Mutating a minibinder against HapK

The target is the REDY-like protein HapK from Bacillaceae.

Target sequence: MIYKAYFLFNLASGKTVEEYEKWSIEVNHPAAGRVESIQEFHDYKTVATLDGSMPAYQIIEEILISDVEKYKKDITAPEMAGFSEEWGSWVSDWICILTERVA

Starting minibinder sequence: SKAETMLELLEIVLPLIENHGKRQNAYIVKELLQGDLEREPLSDEEREAVKKKFAKVEEAVEKAKQ

The predicted pose of the binder on its target:
Amino acid sequence: MIYKAYFLFNLASGKTVEEYEKWSIEVNHPAAGRVESIQEFHDYKTVATLDGSMPAYQIIEEILISDVEKYKKDITAPEMAGFSEEWGSWVSDWICILTERVA
Amino acid sequence: SKAETMLELLEIVLPLIENHGKRQNAYIVKELLQGDLEREPLSDEEREAVKKKFAKVEEAVEKAKQ
């Protein structure tokens, strides 16, 4: 079964979007690329809302999971113990939404 | 069994959430297992065992968001 996870989050106190961007490019995105069951991993910094109000979240991240049973095994394997561990230090509040593509 | 697999995964993710707070992959696995719990044909005993462990994981998630 194929799902796309969306994480919407704000950064922890003292962290900037530019700092997170650099970390994502240098550390987290390459690490995700080594996980066979992750087909796509993209971080998006939010820019604006259509009505001009501030976006509720600073970052939107999408993770395309090609096989959920394989993903459960891939990310719980001992060799993956450190994967995305540092992510928790970057965020203050977050939600995760799992989606199935319909179109 | 599917219940045993679910319990094993919950035992792996619980300390990841408790000790690291906001580990992203553990949260995804928790959400996947929540869907499994809703859809899998488990016996009443199996479902209660999984729900009990799941409740501990949900508590850890709430503490990690503080």

All structures and binding changes described here are computational predictions, not measurements.

1. The starting binder receives L9→M in helix 1 and Q24→A in helix 2. Predicted affinity is far lower, with no reliable binding pose. L9 lies against target K72 and T76, while Q24 rests on target F7 and W87 and hydrogen-bonds to E61. Alanine can neither reach as far nor make that bond, which may matter in this pose, although the methionine could also contribute.

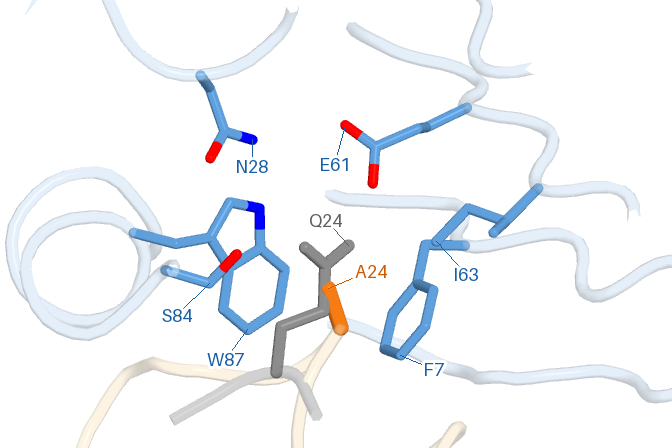
Q24→A overlaid on the earlier pose near target F7, E61 and W87, with the old side chain gray, the new one orange and target residues blue. These views use one predicted model apiece and draw its polar contacts as dashes; the text follows the consensus of the predictions, so the two can differ.

2. Y27→A and D36→N, both in helix 2, give a much lower predicted affinity. The original tyrosine lies against target W87 and W94, and the aspartate forms a salt bridge with target K72 close to the like charge of E69. No convincing complex emerges for the mutant. Any relief from repulsion is presumably outweighed by losing the ring, the salt bridge or both.

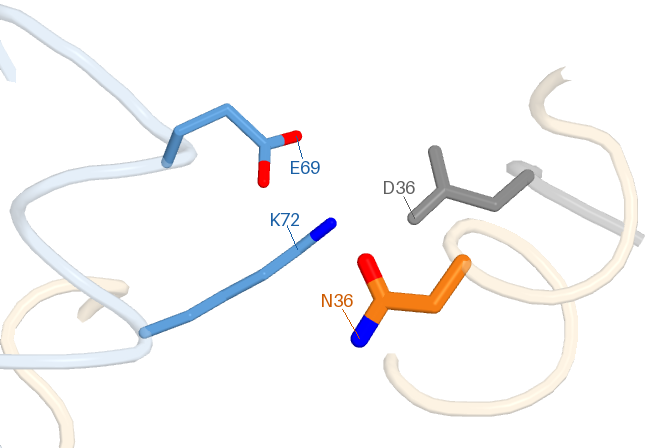
D36→N overlaid on the earlier pose beside target E69 and K72.

3. With N25→R and R39→M in helix 2, predicted affinity falls sharply, and the binder has no well-defined placement. N25 hydrogen-bonds to target Y71 and nestles against I75 and F83, whereas R39 only grazes target Y3. A long, charged arginine may fit poorly in the largely nonpolar space around the asparagine.

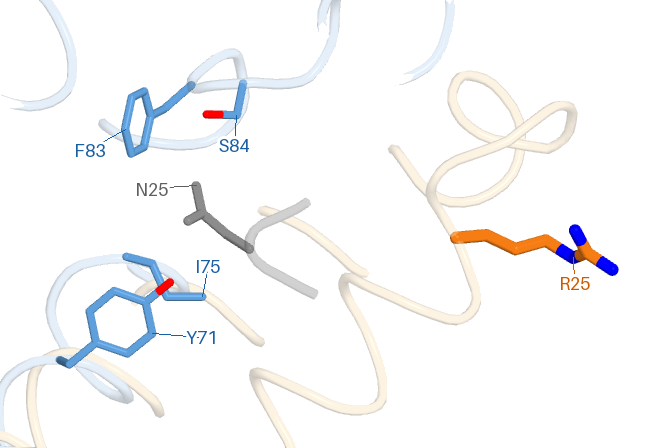
N25→R overlaid on the earlier pose among target Y71, I75, F83 and S84.

4. The next design pairs Q24→W with L32→Q, again in helix 2. Its predicted affinity is far lower, and its pose is uncertain. L32 normally sits among target Y3, V68, Y71, K72 and L98, where a polar amide would be a poor substitute for hydrocarbon. Tryptophan also gives up the Q24 hydrogen bond to target E61 and may crowd F7 and W87. The starting binder remains the working design.

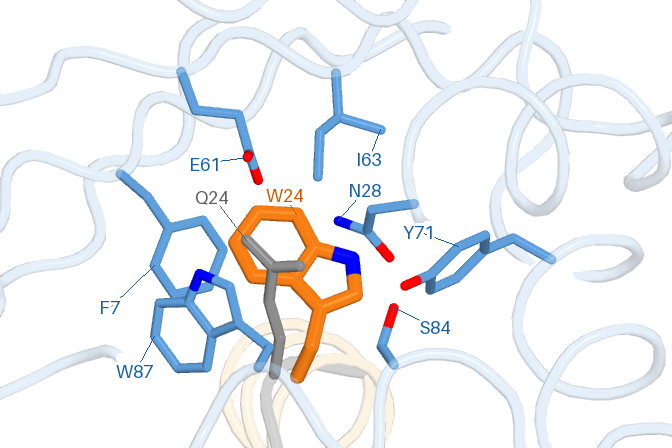
Q24→W overlaid on the earlier pose near target F7, E61, Y71 and W87.

5. P15→D in helix 1 and R23→N in the following loop lead to higher predicted affinity. Neither residue at position 15 makes a lasting target contact, but removing a proline may steady the helix. R23 touches target A81 and hydrogen-bonds to the M80 backbone, whereas the shorter N23 bonds to the F83 backbone. Binder L16 gains contact with target A81, and binder E31 leaves target L98. Either mutation could be responsible, and both enter the working design.

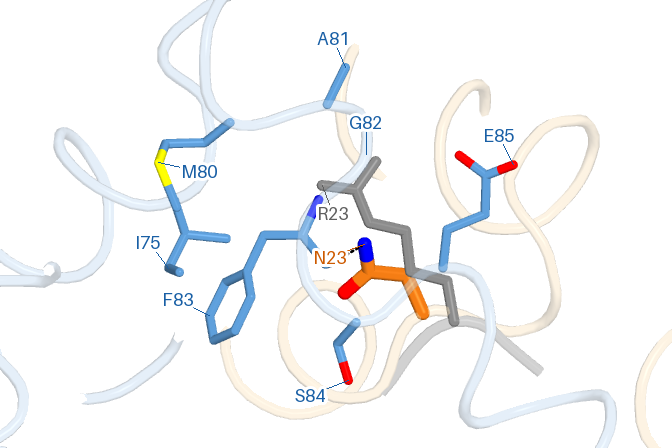
R23→N beside target M80, A81, F83 and S84.

6. I12→V in helix 1 and L32→V in helix 2 leave predicted affinity about the same. V12 keeps the contact with target T76. V32 still touches target Y3 and V68 but no longer reaches Y71, K72 or L98, and binder L33 also loses K72. New contacts may compensate: binder Y27 meets target F7, E31 returns to L98, and R39 hydrogen-bonds to Y3. The valines are not kept.

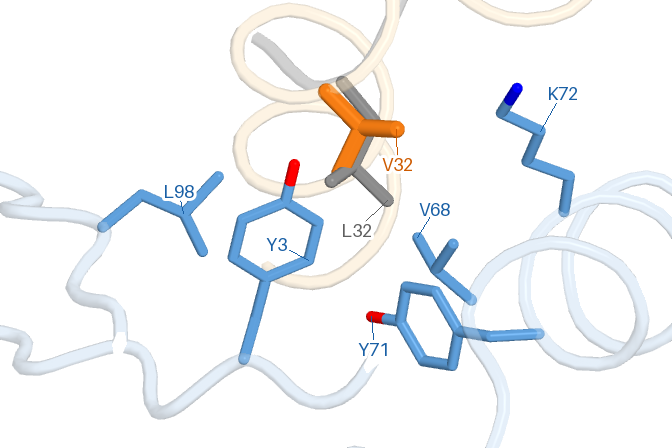
L32→V among target Y3, V68, Y71, K72 and L98.

7. Predicted affinity is much lower after G21→K in the loop and R39→L in helix 2, and no dependable pose is found. G21 only brushes target E85 and G88, and R39 scarcely meets target Y3, so the contacts explain little. The loop may need a backbone shape that glycine adopts more easily than lysine.

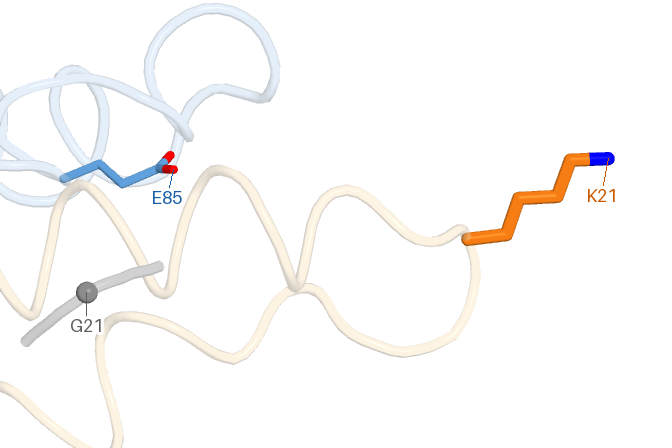
G21→K overlaid on the earlier pose near target E85.

8. Q24→P and N25→D, at the start of helix 2, lower the predicted affinity. Proline stays against target F7 and W87 but loses the glutamine's hydrogen bonds to E61 and S84. D25 keeps the bond to target Y71 and the contact with I75, and adds a bond to S84, but no longer packs against Y71 or F83. The cost may come from the lost interactions or from placing a charge among nonpolar groups.

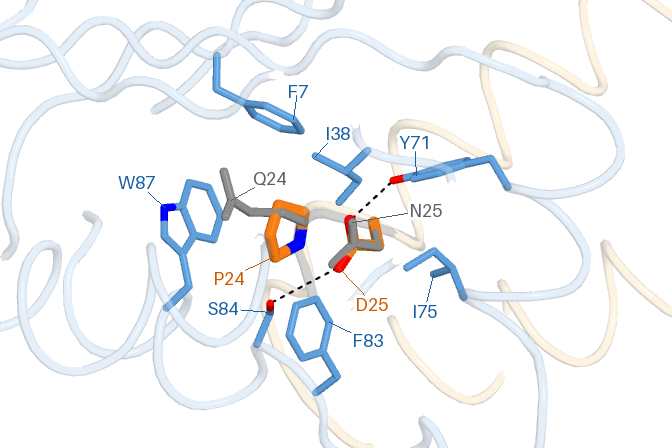
Q24→P and N25→D near target F7, Y71, I75, F83, S84 and W87.

9. For N25→I with L33→Q in helix 2, predicted affinity is far lower. Isoleucine cannot reproduce the N25 hydrogen bond to target Y71, and glutamine puts a polar group where L33 leans on target K72. The mutant has no credible pose to inspect, but the result suggests that hydrophobicity alone may not suffice at position 25.

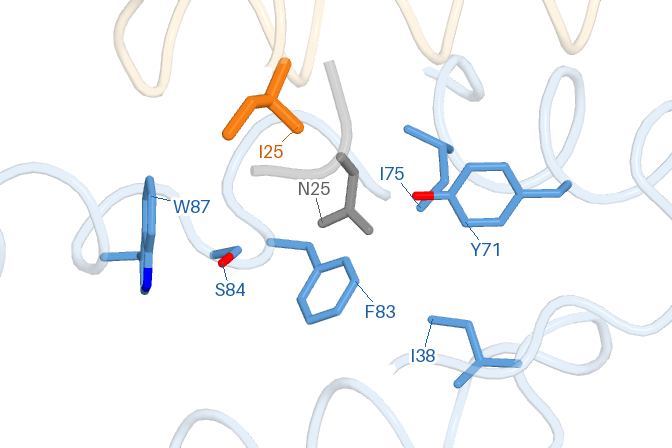
N25→I overlaid on the earlier pose among target Y71, I75, F83 and W87.

10. K2→R in helix 1 and D36→E in helix 2 produce essentially no change in predicted affinity. Position 2 has no persistent target contact with either side chain. E36 preserves both the salt bridge to target K72 and the proximity to E69, so charge seems to matter more here than length. Binder Y27 and V61 gain contacts with target F7 and W94, respectively, while binder L32 and L33 lose K72. The working design is unchanged.

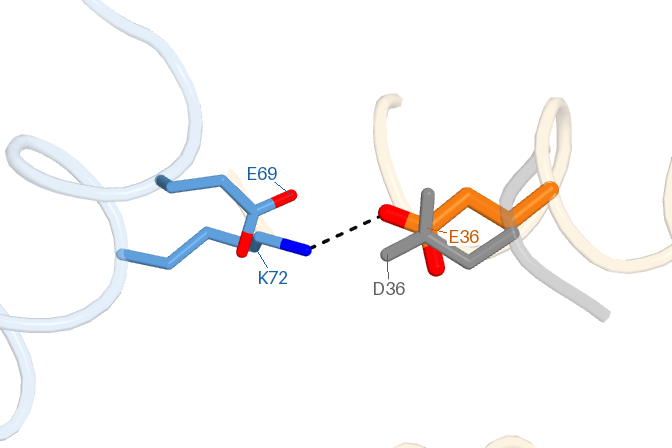
D36→E beside target E69 and K72.

11. Introducing Y27→L and L33→S into helix 2 makes predicted affinity much lower and leaves the pose unresolved. In the working design, Y27 rests on target W94 and L33 on target K72. Leucine lacks tyrosine's flat ring and hydroxyl, while serine offers little nonpolar surface and favors helices less. Either loss could loosen the complex.

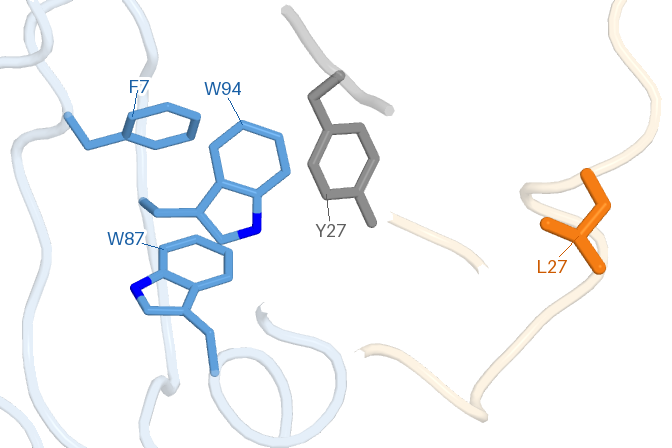
Y27→L overlaid on the earlier pose near target F7, W87 and W94.

12. I12→R in helix 1 and L32→F in helix 2 yield a far higher predicted affinity. The binder shifts on the target. R12 keeps the contact with target T76 and adds hydrogen bonds, impossible for the isoleucine side chain, to T76 and the K73 backbone. F32 gives up target Y3 but retains V68, Y71, K72 and L98, a patch its broad ring may fill better. Binder L16 moves from target A81 to T76, and L9 leaves T76. In the loop, binder K22 trades target G88 for E85, and N23 bonds to S84. The mutations cannot be credited separately, and both join the working design.

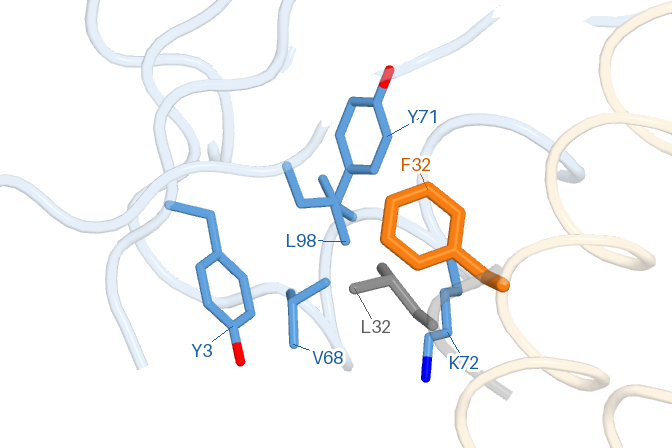
L32→F among target Y3, V68, Y71, K72 and L98.

13. With K2→N in helix 1 and E31→Y in helix 2, predicted affinity is far lower. In the working design's new pose, K2 forms a salt bridge with target E69, though near the like-charged K72; asparagine makes no stable contact. E31 lies against target W94, while Y31 meets L98 instead, and the binder shifts. Binder L16 and H20 gain target A81, and H20 bonds to E85. These gains apparently fail to replace the salt bridge and other lost interactions: binder R12 with target T76, K22 with E85, and the Q24 backbone with S84.

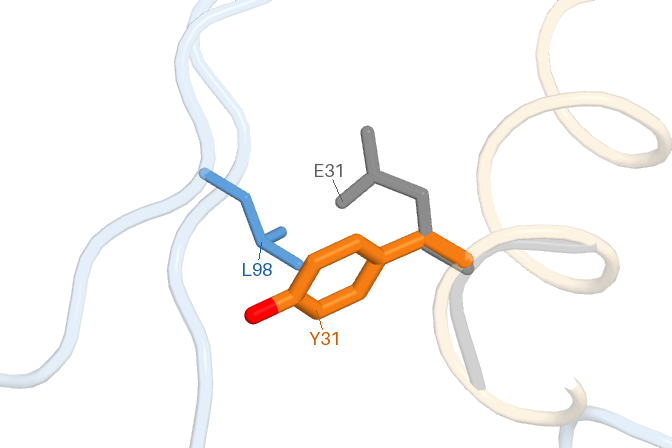
E31→Y near target L98, with the old binder overlaid on the new pose.

14. K22→P in the loop and Y27→F in helix 2 also leave predicted affinity much lower. K22 lies along target E85, which proline hardly reaches, and binder N25 loses a hydrogen bond to target S84. Tyrosine and phenylalanine alike only skim target W94. Proline may distort the loop and the adjoining helix, although a role for the missing hydroxyl cannot be excluded.

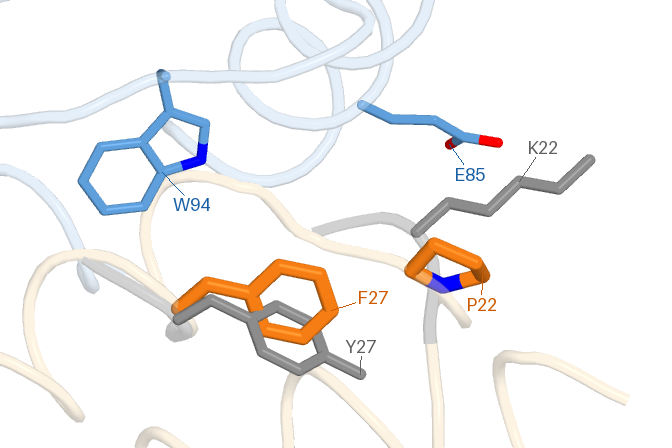
K22→P and Y27→F near target E85 and W94.

15. L9→M in helix 1 and Q24→A in helix 2, the pair from design 1, are now applied to the working design. Predicted affinity is higher. M9 touches target K72 and K73 as leucine does. A24 keeps the backbone hydrogen bond to target S84 and the contact with W87, giving up G88. The contacts do not explain the gain, but they suggest why alanine is now tolerated: in the shifted pose, Q24 no longer bonds to target E61. Both mutations are carried forward.

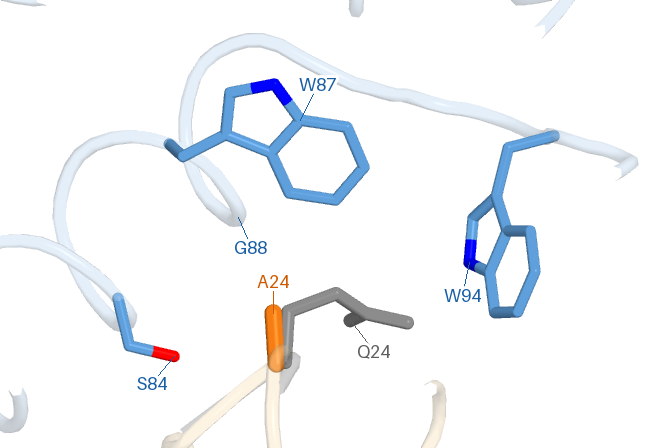
Q24→A near target S84, W87, G88 and W94.

16. A24→L and Y27→H in helix 2 result in lower predicted affinity. Leucine retains the interactions with target S84 and W87 and extends to G88, V91 and W94. Histidine, like tyrosine, makes only glancing contact with W94. The extra packing evidently does not improve the pair, perhaps because leucine crowds the site or because tyrosine helps in a way the contacts do not show.

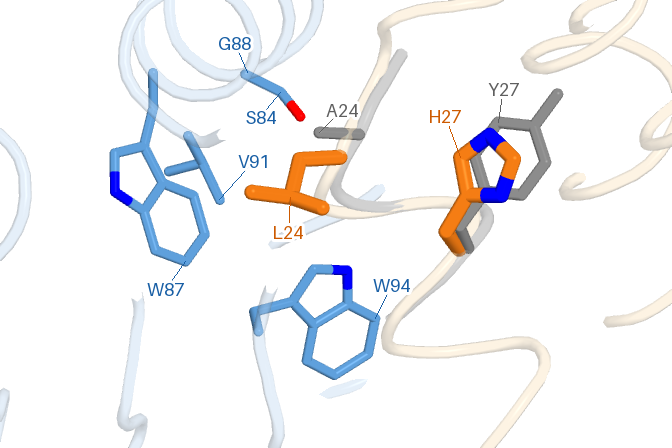
A24→L and Y27→H near target S84, W87, G88, V91 and W94.

Design 15 is the best overall, with a confidently modelled interface and far higher predicted affinity than the starting binder. It carries L9→M, I12→R, P15→D, R23→N, Q24→A and L32→F.

Final sequence: SKAETMLEMLERVLDLIENHGKNANAYIVKEFLQGDLEREPLSDEEREAVKKKFAKVEEAVEKAKQ

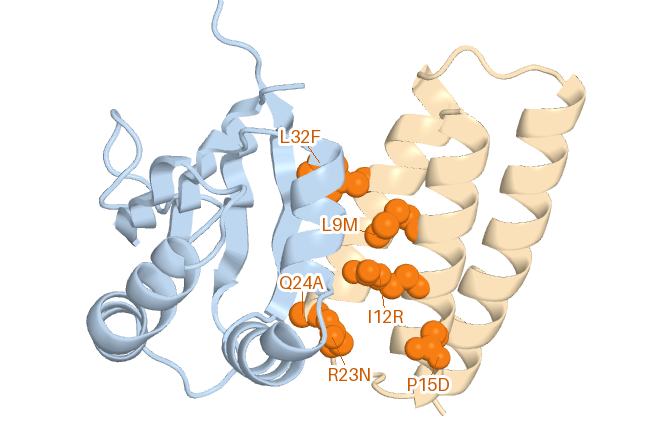
The final complex, with the target pale blue, the binder pale orange and side chains that differ from the start shown as orange spheres.

Against HapK, the predictions favor a nonpolar face on binder helix 2. F32 occupies the patch formed by target V68, Y71, K72 and L98, I28 meets target F7, W87 and W94, and V29 meets target K72, I75 and T76. On helix 1, binder M9 and L16 extend this packing, while R12 supplies hydrogen bonds to target T76 and the K73 backbone.

Around the loop, the favored arrangement has binder K22 against target E85, and compact N23, A24 and N25 bonding to target S84 through side chain or backbone. Complementary charges flank the core, with binder K2 paired to target E69 and an acid at binder position 36 paired to target K72.

The predictions disfavor designs that replace binder G21, N25 or Y27, put proline at 22 or 24, enlarge 24 to leucine or tryptophan, put tyrosine at 31, make 32 or 33 polar, or remove the charge at 2 or 36. Each warning comes from paired mutations and so remains tentative. The preferences also depend on context, since the same pair can lower predicted affinity in one pose and raise it in another.